A leucine on the face of a helix sits at the heart of this site on an IS200/IS605 family transposase, with charged residues around it and a β-strand alongside. The binder is a nanobody, and residues are numbered sequentially along each chain, not by an antibody scheme. Every structure and change in binding described here is a computational prediction, not an observation.

Target: MELRQSDKFYHTDRSIVYSCQYHVVFCPKYRRKVLSEAVAVRLKELVLSKQADYGYLLIEMAVLPDHVHLLLDVDPRVGVNGVVGKIKAFTSHELRNEFPWLKQRLPTLWTRSKFIASVGAVTLAVIQQYIEDQKGV

Starting nanobody: EVQLVESGGGLVQAGGSLRLSCAASGFTLSDSVMYWYRQAPGKQRVVVASISSRGITLYSNSVKGRFTISRDNAKNTVYLQMNSLKPEDTAVYYCARFNVRSAGSRSHWGQGTQVTVSS

The two are predicted to dock like this:
């Protein structure tokens, strides 16, 4: 299997050599189109601000009005599910404080679920179906 | 095209100082979060410092109080001032950029500059 990414790095520690990249997708509650330009800029800054604290590198990010896509390189010792949970919790807290109208419109910023797939294990169609399933939740 | 060229690395004794430079081209610094990360032999890549598009700085605990990130918008250059260097700071240091103004962005990195701190 050929490598798919030109900028992929292998991390080495005393007991492990790794490159653990993941597609991560999550959506605003009800898949509402609340990620306006101003919200999106702050969301990107907030995700970048926690790289050291939460043990990931942000490789790529796209913010659309109704969903967020991240490409993360995650230290396997900290677990990608926990990292994404921390990102969602932190960004929900900060953005709802910064943009009070988000509190007024939504009971929580994000849906409960998240989509996580390792690089090379997912197609666009699978990601698209996950996004569609977030309508009304 | 986005290019980032790191320089200023070298060999220094513990307790010494170095100043790294990151010459940027193909974009304006005000669009971006700029950051430095490092990778030591046998270690993971970690972000050590960042500076937001509005100039807000953040540091990892391992370098806080010793390292200072700054930028010069006129020269389109980002700096990392490294003081009180320790052998554990030995690593390749990479300058990185993330555009926060576009809907989709990816991080860009330079080729890195080696910093070696001898005891």
């Amino acid at each position: 299997m050929e490598l798919r990414q030109s900028d992929k790095f292998y991390h080495t520690d005393r007991s492990i050599v790794y490159s653990c990249q993941y597609h991560v997708v999550f959506c605003p509650k009800y898949r509402r189109k609340v990620l306006s330009e101003a919200v999106a800029v702050r969301l990107k800054e907030l995700v970048l601000s926690k790289q050291a604290d939460y043990g990931y590198l942000l490789i790529e990010m796209a913010v659309l009005p109704d969903h967020v896509h991240l490409l993360l390189d995650v230290d396997p010792r900290v677990g990608v599910n926990g990292v994404v949970g921390k990102i969602k919790a932190f960004t929900s807290h900060e953005l709802r404080n910064e943009f009070p109208w988000l509190k007024q419109r939504l009971p929580t910023l994000w849906t409960r679920s998240k989509f996580i797939a390792s690089v090379g294990a997912v197609t666009l169609a699978v990601i698209q179906q996950y996004i569609e399933d977030q309508k009304g939740v | 095209e986005v290019q980032l060229v790191e320089s200023g690395g070298g060999l220094v004794q513990a307790g010494g100082s170095l100043r790294l430079s990151c010459a940027a081209s193909g974009f304006t610094l005000s669009d971006s979060v700029m950051y430095w990360y490092r990778q030591a032999p046998g270690k993971q890549r970690v972000v050590v410092a960042s500076i937001s598009s509005r100039g807000i700085t953040l540091y990892s605990n391992s370098v806080k109080g010793r390292f200072t990130i700054s930028r010069d918008n006129a020269k389109n250059t980002v700096y990392l001032q490294m003081n009180s260097l320790k052998p554990e700071d030995t690593a390749v240091y990479y300058c990185a950029r993330f555009n926060v103004r576009s809907a989709g962005s990816r991080s860009h990195w330079g080729q890195g500059t080696q910093v070696t701190v001898s005891s």

That leucine is target L48, and the nanobody meets it with V33 from CDR1 and F98 from CDR3. Further along CDR3, A103, S105 and S107 pair backbone to backbone with target V63, M61 and I59. Each step makes one or more swaps in the current lead, initially the starting nanobody.

## Step 1: CDR1 and CDR3

What happens when V33W, F98Y and A103K enlarge three side chains?

Result: The variant is a far poorer predicted binder and is dropped. The model cannot place it reliably, so its contacts are unknown. Crowding around target L48, where V33 and F98 both sit, is plausible, but no single swap can be blamed.

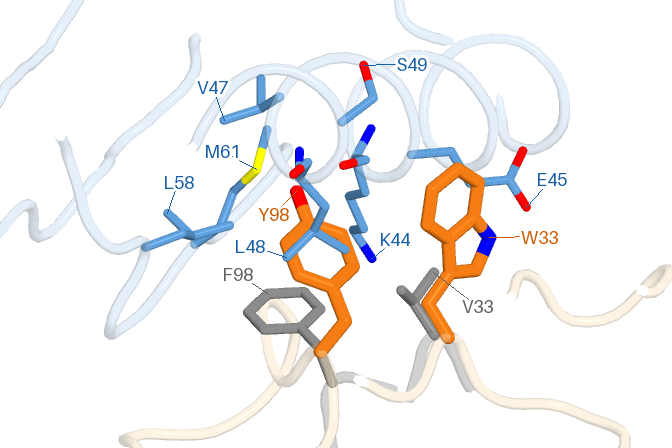
F98Y and V33W overlaid on the earlier pose near target E45, L48 and M61, with old side chains gray, new ones orange and target residues blue. Only one of the repeated predictions is pictured each time, with dashes for its possible hydrogen bonds; some don't hold up in repeat predictions, and the text doesn't count them.

## Step 2: Two threonines

How do Y35T in CDR1 and S53T in CDR2 fare?

Result: The pair comes out ahead in the prediction and becomes the current lead. T53 keeps serine's hydrogen bond to target E45. Y35 only grazes the target, and T35 makes no lasting contact. Framework Y37 now hydrogen-bonds to target Q51 and rests on target L57, perhaps using the freed space, while binder K43 and R45 lose contacts.

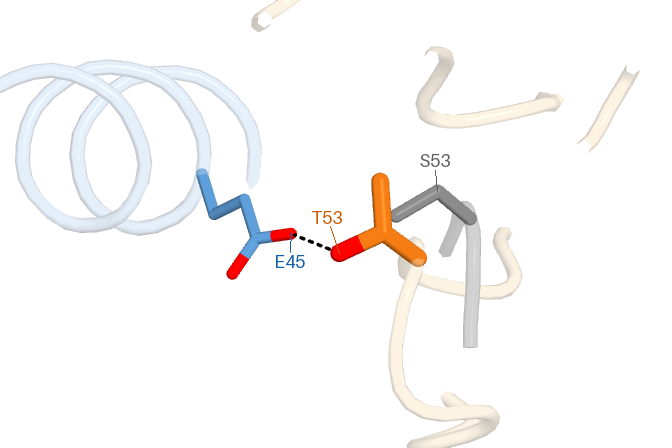
S53T beside target E45.

## Step 3: Late in CDR3

What does the aromatic ring of S107Y do?

Result: This variant is expected to be a weaker binder, and the current lead stays. Serine hydrogen-bonds to the backbone of target L58 and I59. Tyrosine leans on target L58 but loses both bonds, and new polar contacts elsewhere apparently do not compensate.

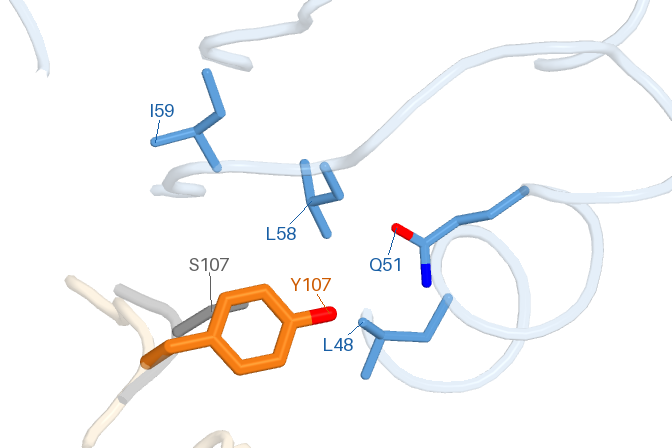
S107Y near target L48, Q51, L58 and I59.

## Step 4: Along the strand

What if S105L puts a hydrophobic side chain in CDR3?

Result: The swap is predicted to be very harmful and is dropped. Leucine keeps the backbone bond to target M61 and adds packing against target K44, L48, L58 and M61. However, the nanobody shifts, and A103 loses its bond to target V63. Leucine may be competing for space with F98, which covers much the same patch.

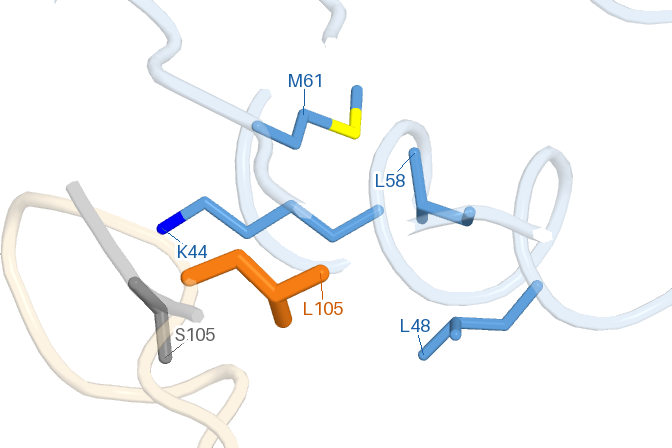
S105L among target K44, L48, L58 and M61.

## Step 5: Valine and aspartate

How does CDR3 respond to A103V with S105D?

Result: Together they are predicted to be harmless but no improvement, so the current lead stands. Both positions keep their backbone pairing with the target strand. Binder V103 and V100 gain backbone hydrogen bonds to target K44, while R106 loses its salt bridge to target E60, possibly an even trade.

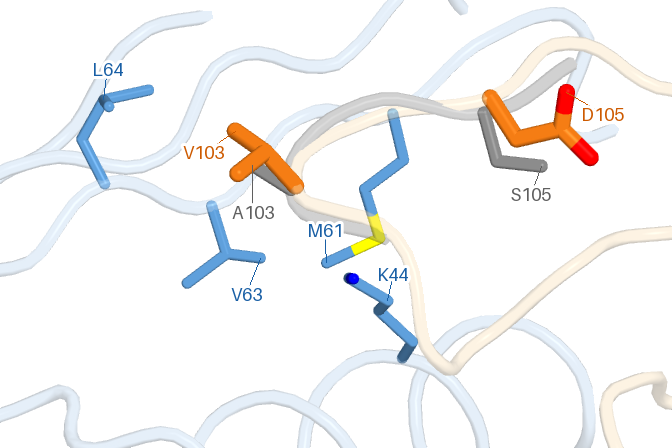
A103V and S105D near target K44, M61 and V63.

## Step 6: Two rings

What follows from V33H in CDR1 and R106W in CDR3?

Result: The nanobody is less likely to bind, by the model, and neither swap is kept. Histidine touches target L48 as valine does. Tryptophan stays against target E60 but replaces arginine's salt bridge with a hydrogen bond, and S107 loses its bond to the backbone of target L58. Step 5 loses the same salt bridge at no net cost, so that alone may not explain this.

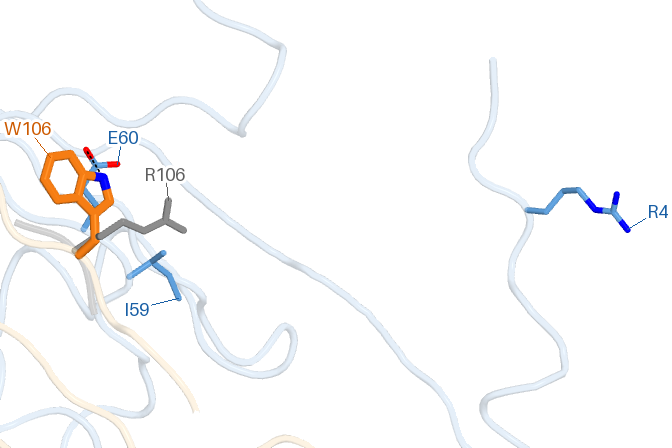
R106W beside target R4, I59 and E60.

## Step 7: Facing the helix

Where do R54Y in CDR2 and V100W in CDR3 take the design?

Result: It comes out far behind in the prediction and is set aside. In the current lead, R54 lies against the similarly charged target R42, and V100 against target K44. Removing the repulsion sounds attractive, but the variant has no dependable modelled position in which to judge either swap.

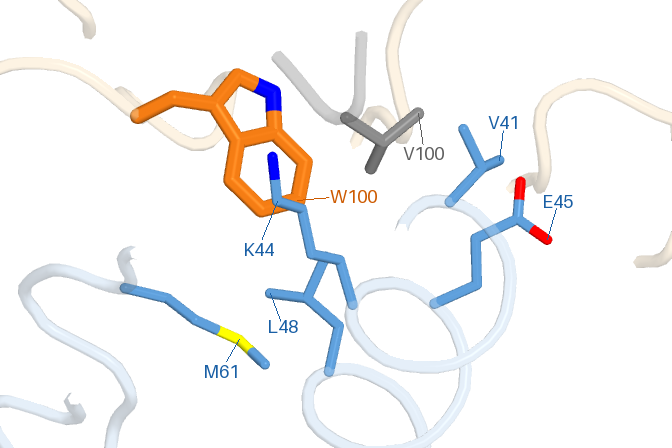
V100W overlaid on the earlier pose near target V41, K44, E45 and L48.

## Step 8: A shorter side chain

What does V100A do on its own?

Result: Alanine makes a much poorer predicted binder, so valine stays. The model finds no convincing arrangement for the complex. Valine's two extra carbons probably supply important packing against the long hydrocarbon stem of target K44.

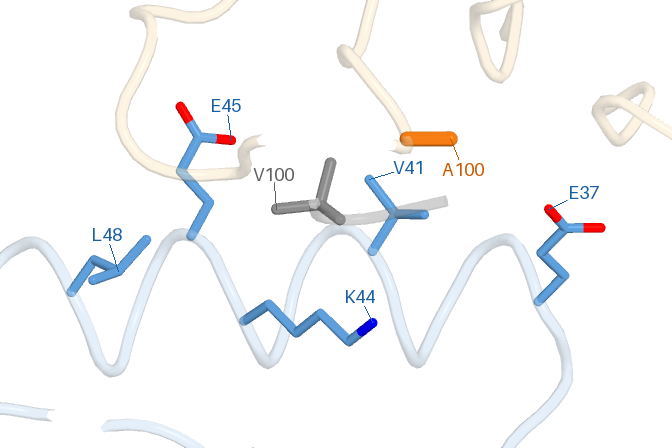
V100A near target V41, K44, E45 and L48.

## Step 9: All three loops

What comes of combining T35Y, L58N and G104F in the nanobody?

Result: The combination is expected to be a stronger binder and takes over as the current lead. Where glycine only skims the target strand, F104 packs against target E60. Binder N58 keeps leucine's contact with target S49, and the restored Y35 again just brushes the surface. Framework R45 gains a salt bridge to target D73, while Y37 loses its bond to target Q51. Credit cannot be divided among the swaps.

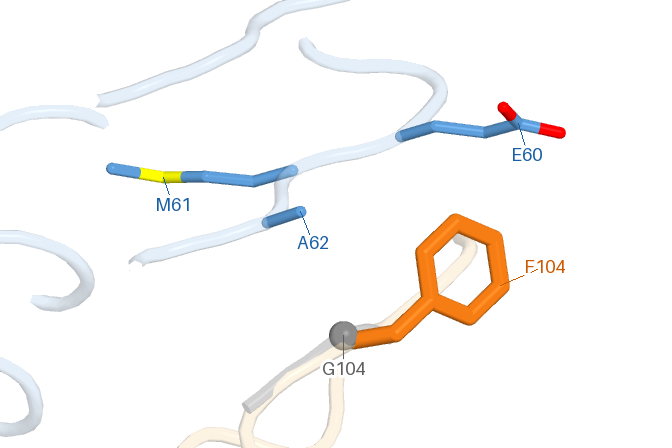
G104F beside target E60, M61 and A62.

## Step 10: CDR2 and CDR3

How does the nanobody take S50D, N58G and F98L?

Result: By the model it is far less likely to bind, and the swaps are discarded. No trustworthy complex emerges. Leucine may fail to fill the space that F98 occupies over target L48, L58, E60 and M61. Alternatively, D50 may put a charge too near target L48, or glycine may give up the contact with target S49.

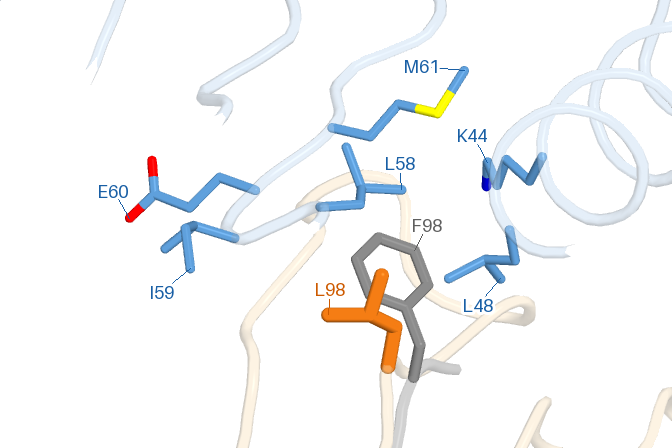
F98L overlaid on the earlier pose near target L48, L58, E60 and M61.

## Step 11: From ring to charge

What is the effect of F104R in CDR3?

Result: The swap is predicted to be helpful and joins the current lead. Phenylalanine rests on target E60, whereas arginine lies against target A62. Binder Q44 gains packing against target Y18, and R101 against target V41. A positive charge may suit the neighborhood of E60, although R104 forms no modelled salt bridge.

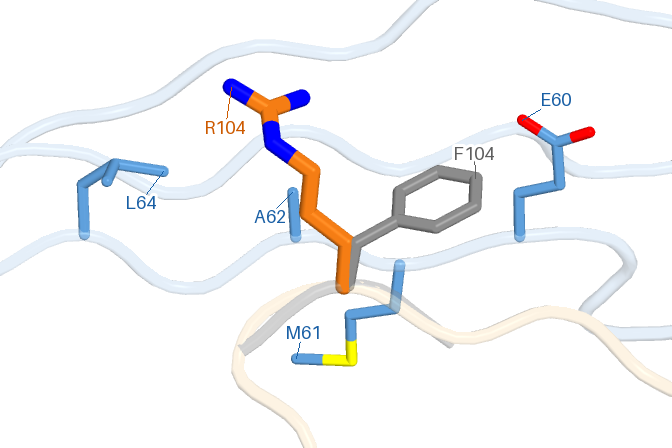
F104R near target E60, A62 and L64.

## Step 12: Both ends of CDR3

What do F98W and S107L do, together with I56T in CDR2?

Result: A much weaker binder is expected, so none is carried forward. Binder position 56 has no stable target contact either way. W98 keeps phenylalanine's partners and adds target I59, while L107, lacking a hydroxyl, loses the bond to the backbone of target L58. The nanobody shifts and its framework contacts rearrange, suggesting that the added bulk fits poorly.

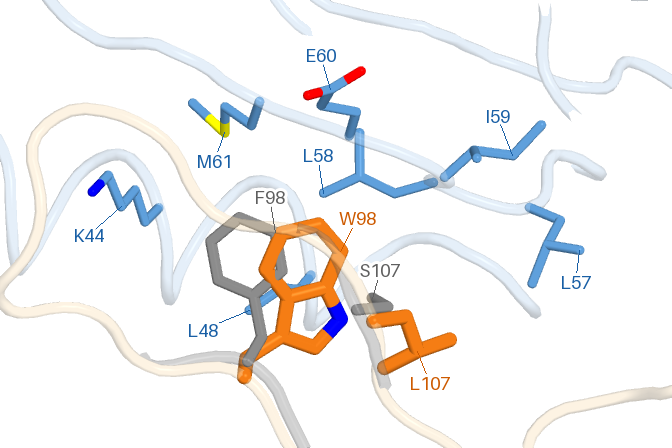
F98W and S107L near target L48, L58, I59 and M61.

## Step 13: A single tryptophan

How does V100W fare without R54Y?

Result: It falls far behind in the prediction and is rejected. Valine nestles against target K44 and E45, with a backbone hydrogen bond to K44, whereas the tryptophan variant cannot be placed with confidence. Taken with V100A, this suggests a space sized for a medium side chain.

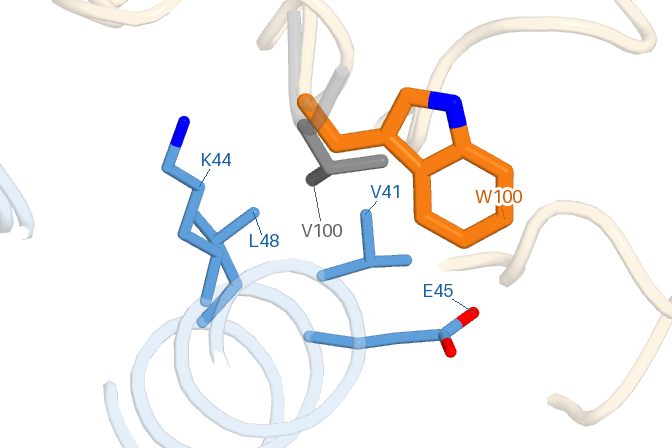
V100W near target V41, K44, E45 and L48.

## Step 14: A proline

What happens when A103P constrains the CDR3 backbone?

Result: Proline is predicted to be very harmful, and alanine stays. The backbone bond to target V63 survives, so the local contacts do not explain the drop. Binder Q44, V47 and N58 all lose some packing, hinting that a stiffer loop affects distant parts of the interface.

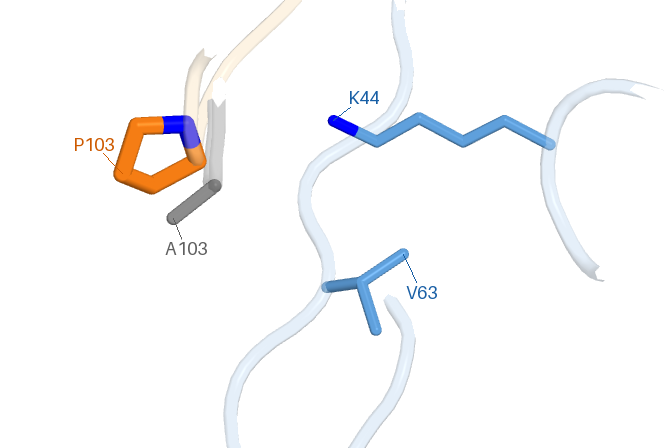
A103P beside target K44 and V63.

## Step 15: Leucine and tyrosine

What about V33L in CDR1 with A103Y in CDR3?

Result: This is a far poorer predicted binder, and the current lead holds. L33 keeps valine's contacts with target E45 and L48, while Y103 keeps the bond to target V63 and also reaches target L64. The cost may lie in the framework, which loses its salt bridge to target D73 and packing against target D75 and A52.

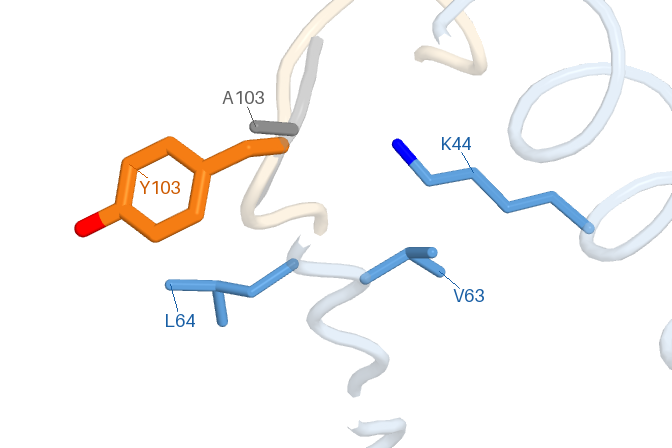
A103Y near target K44, V63 and L64.

## What this target wants

The best design of the series comes from step 11. It differs from the start by S53T, L58N and G104R, and is a far better predicted binder with a confidently modelled interface.

Final nanobody: EVQLVESGGGLVQAGGSLRLSCAASGFTLSDSVMYWYRQAPGKQRVVVASISTRGITNYSNSVKGRFTISRDNAKNTVYLQMNSLKPEDTAVYYCARFNVRSARSRSHWGQGTQVTVSS

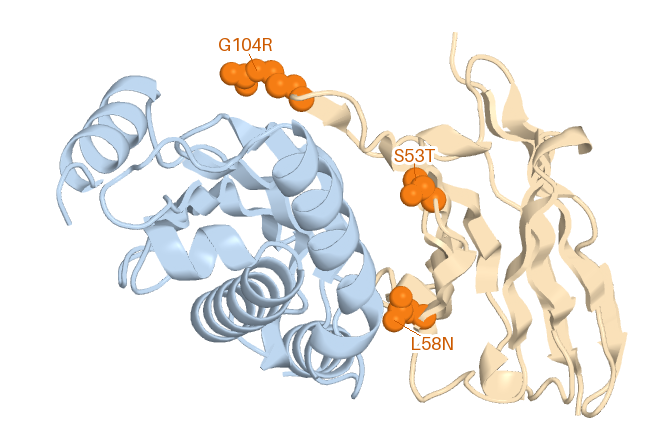
The final complex, with the target pale blue, the nanobody pale orange and side chains that differ from the start as orange spheres.

The predictions favor a CDR3 that pairs its backbone with the target strand through positions 103, 105 and 107, each with a compact side chain. Serine at 107 adds a hydrogen bond, and valine at 103 with aspartate at 105 is tolerated. The alternating positions take long side chains: arginine is preferred to phenylalanine at 104, and R106 lies against target E60.

Facing the helix, they favor keeping F98 and V33 on target L48, a valine-sized residue at 100 against target K44, and a hydroxyl at 53 for target E45. Framework Q44 and R45 supply polar partners for target D75 and D73.

The clearest things to avoid, by the model, are alanine or tryptophan at 100, proline at 103, leucine at 105 and tyrosine at 107. Replacing V33 or F98 also looks risky, though those swaps are only tested in combination. Extra packing is no guarantee of better predicted binding when it disturbs how the rest of the nanobody sits.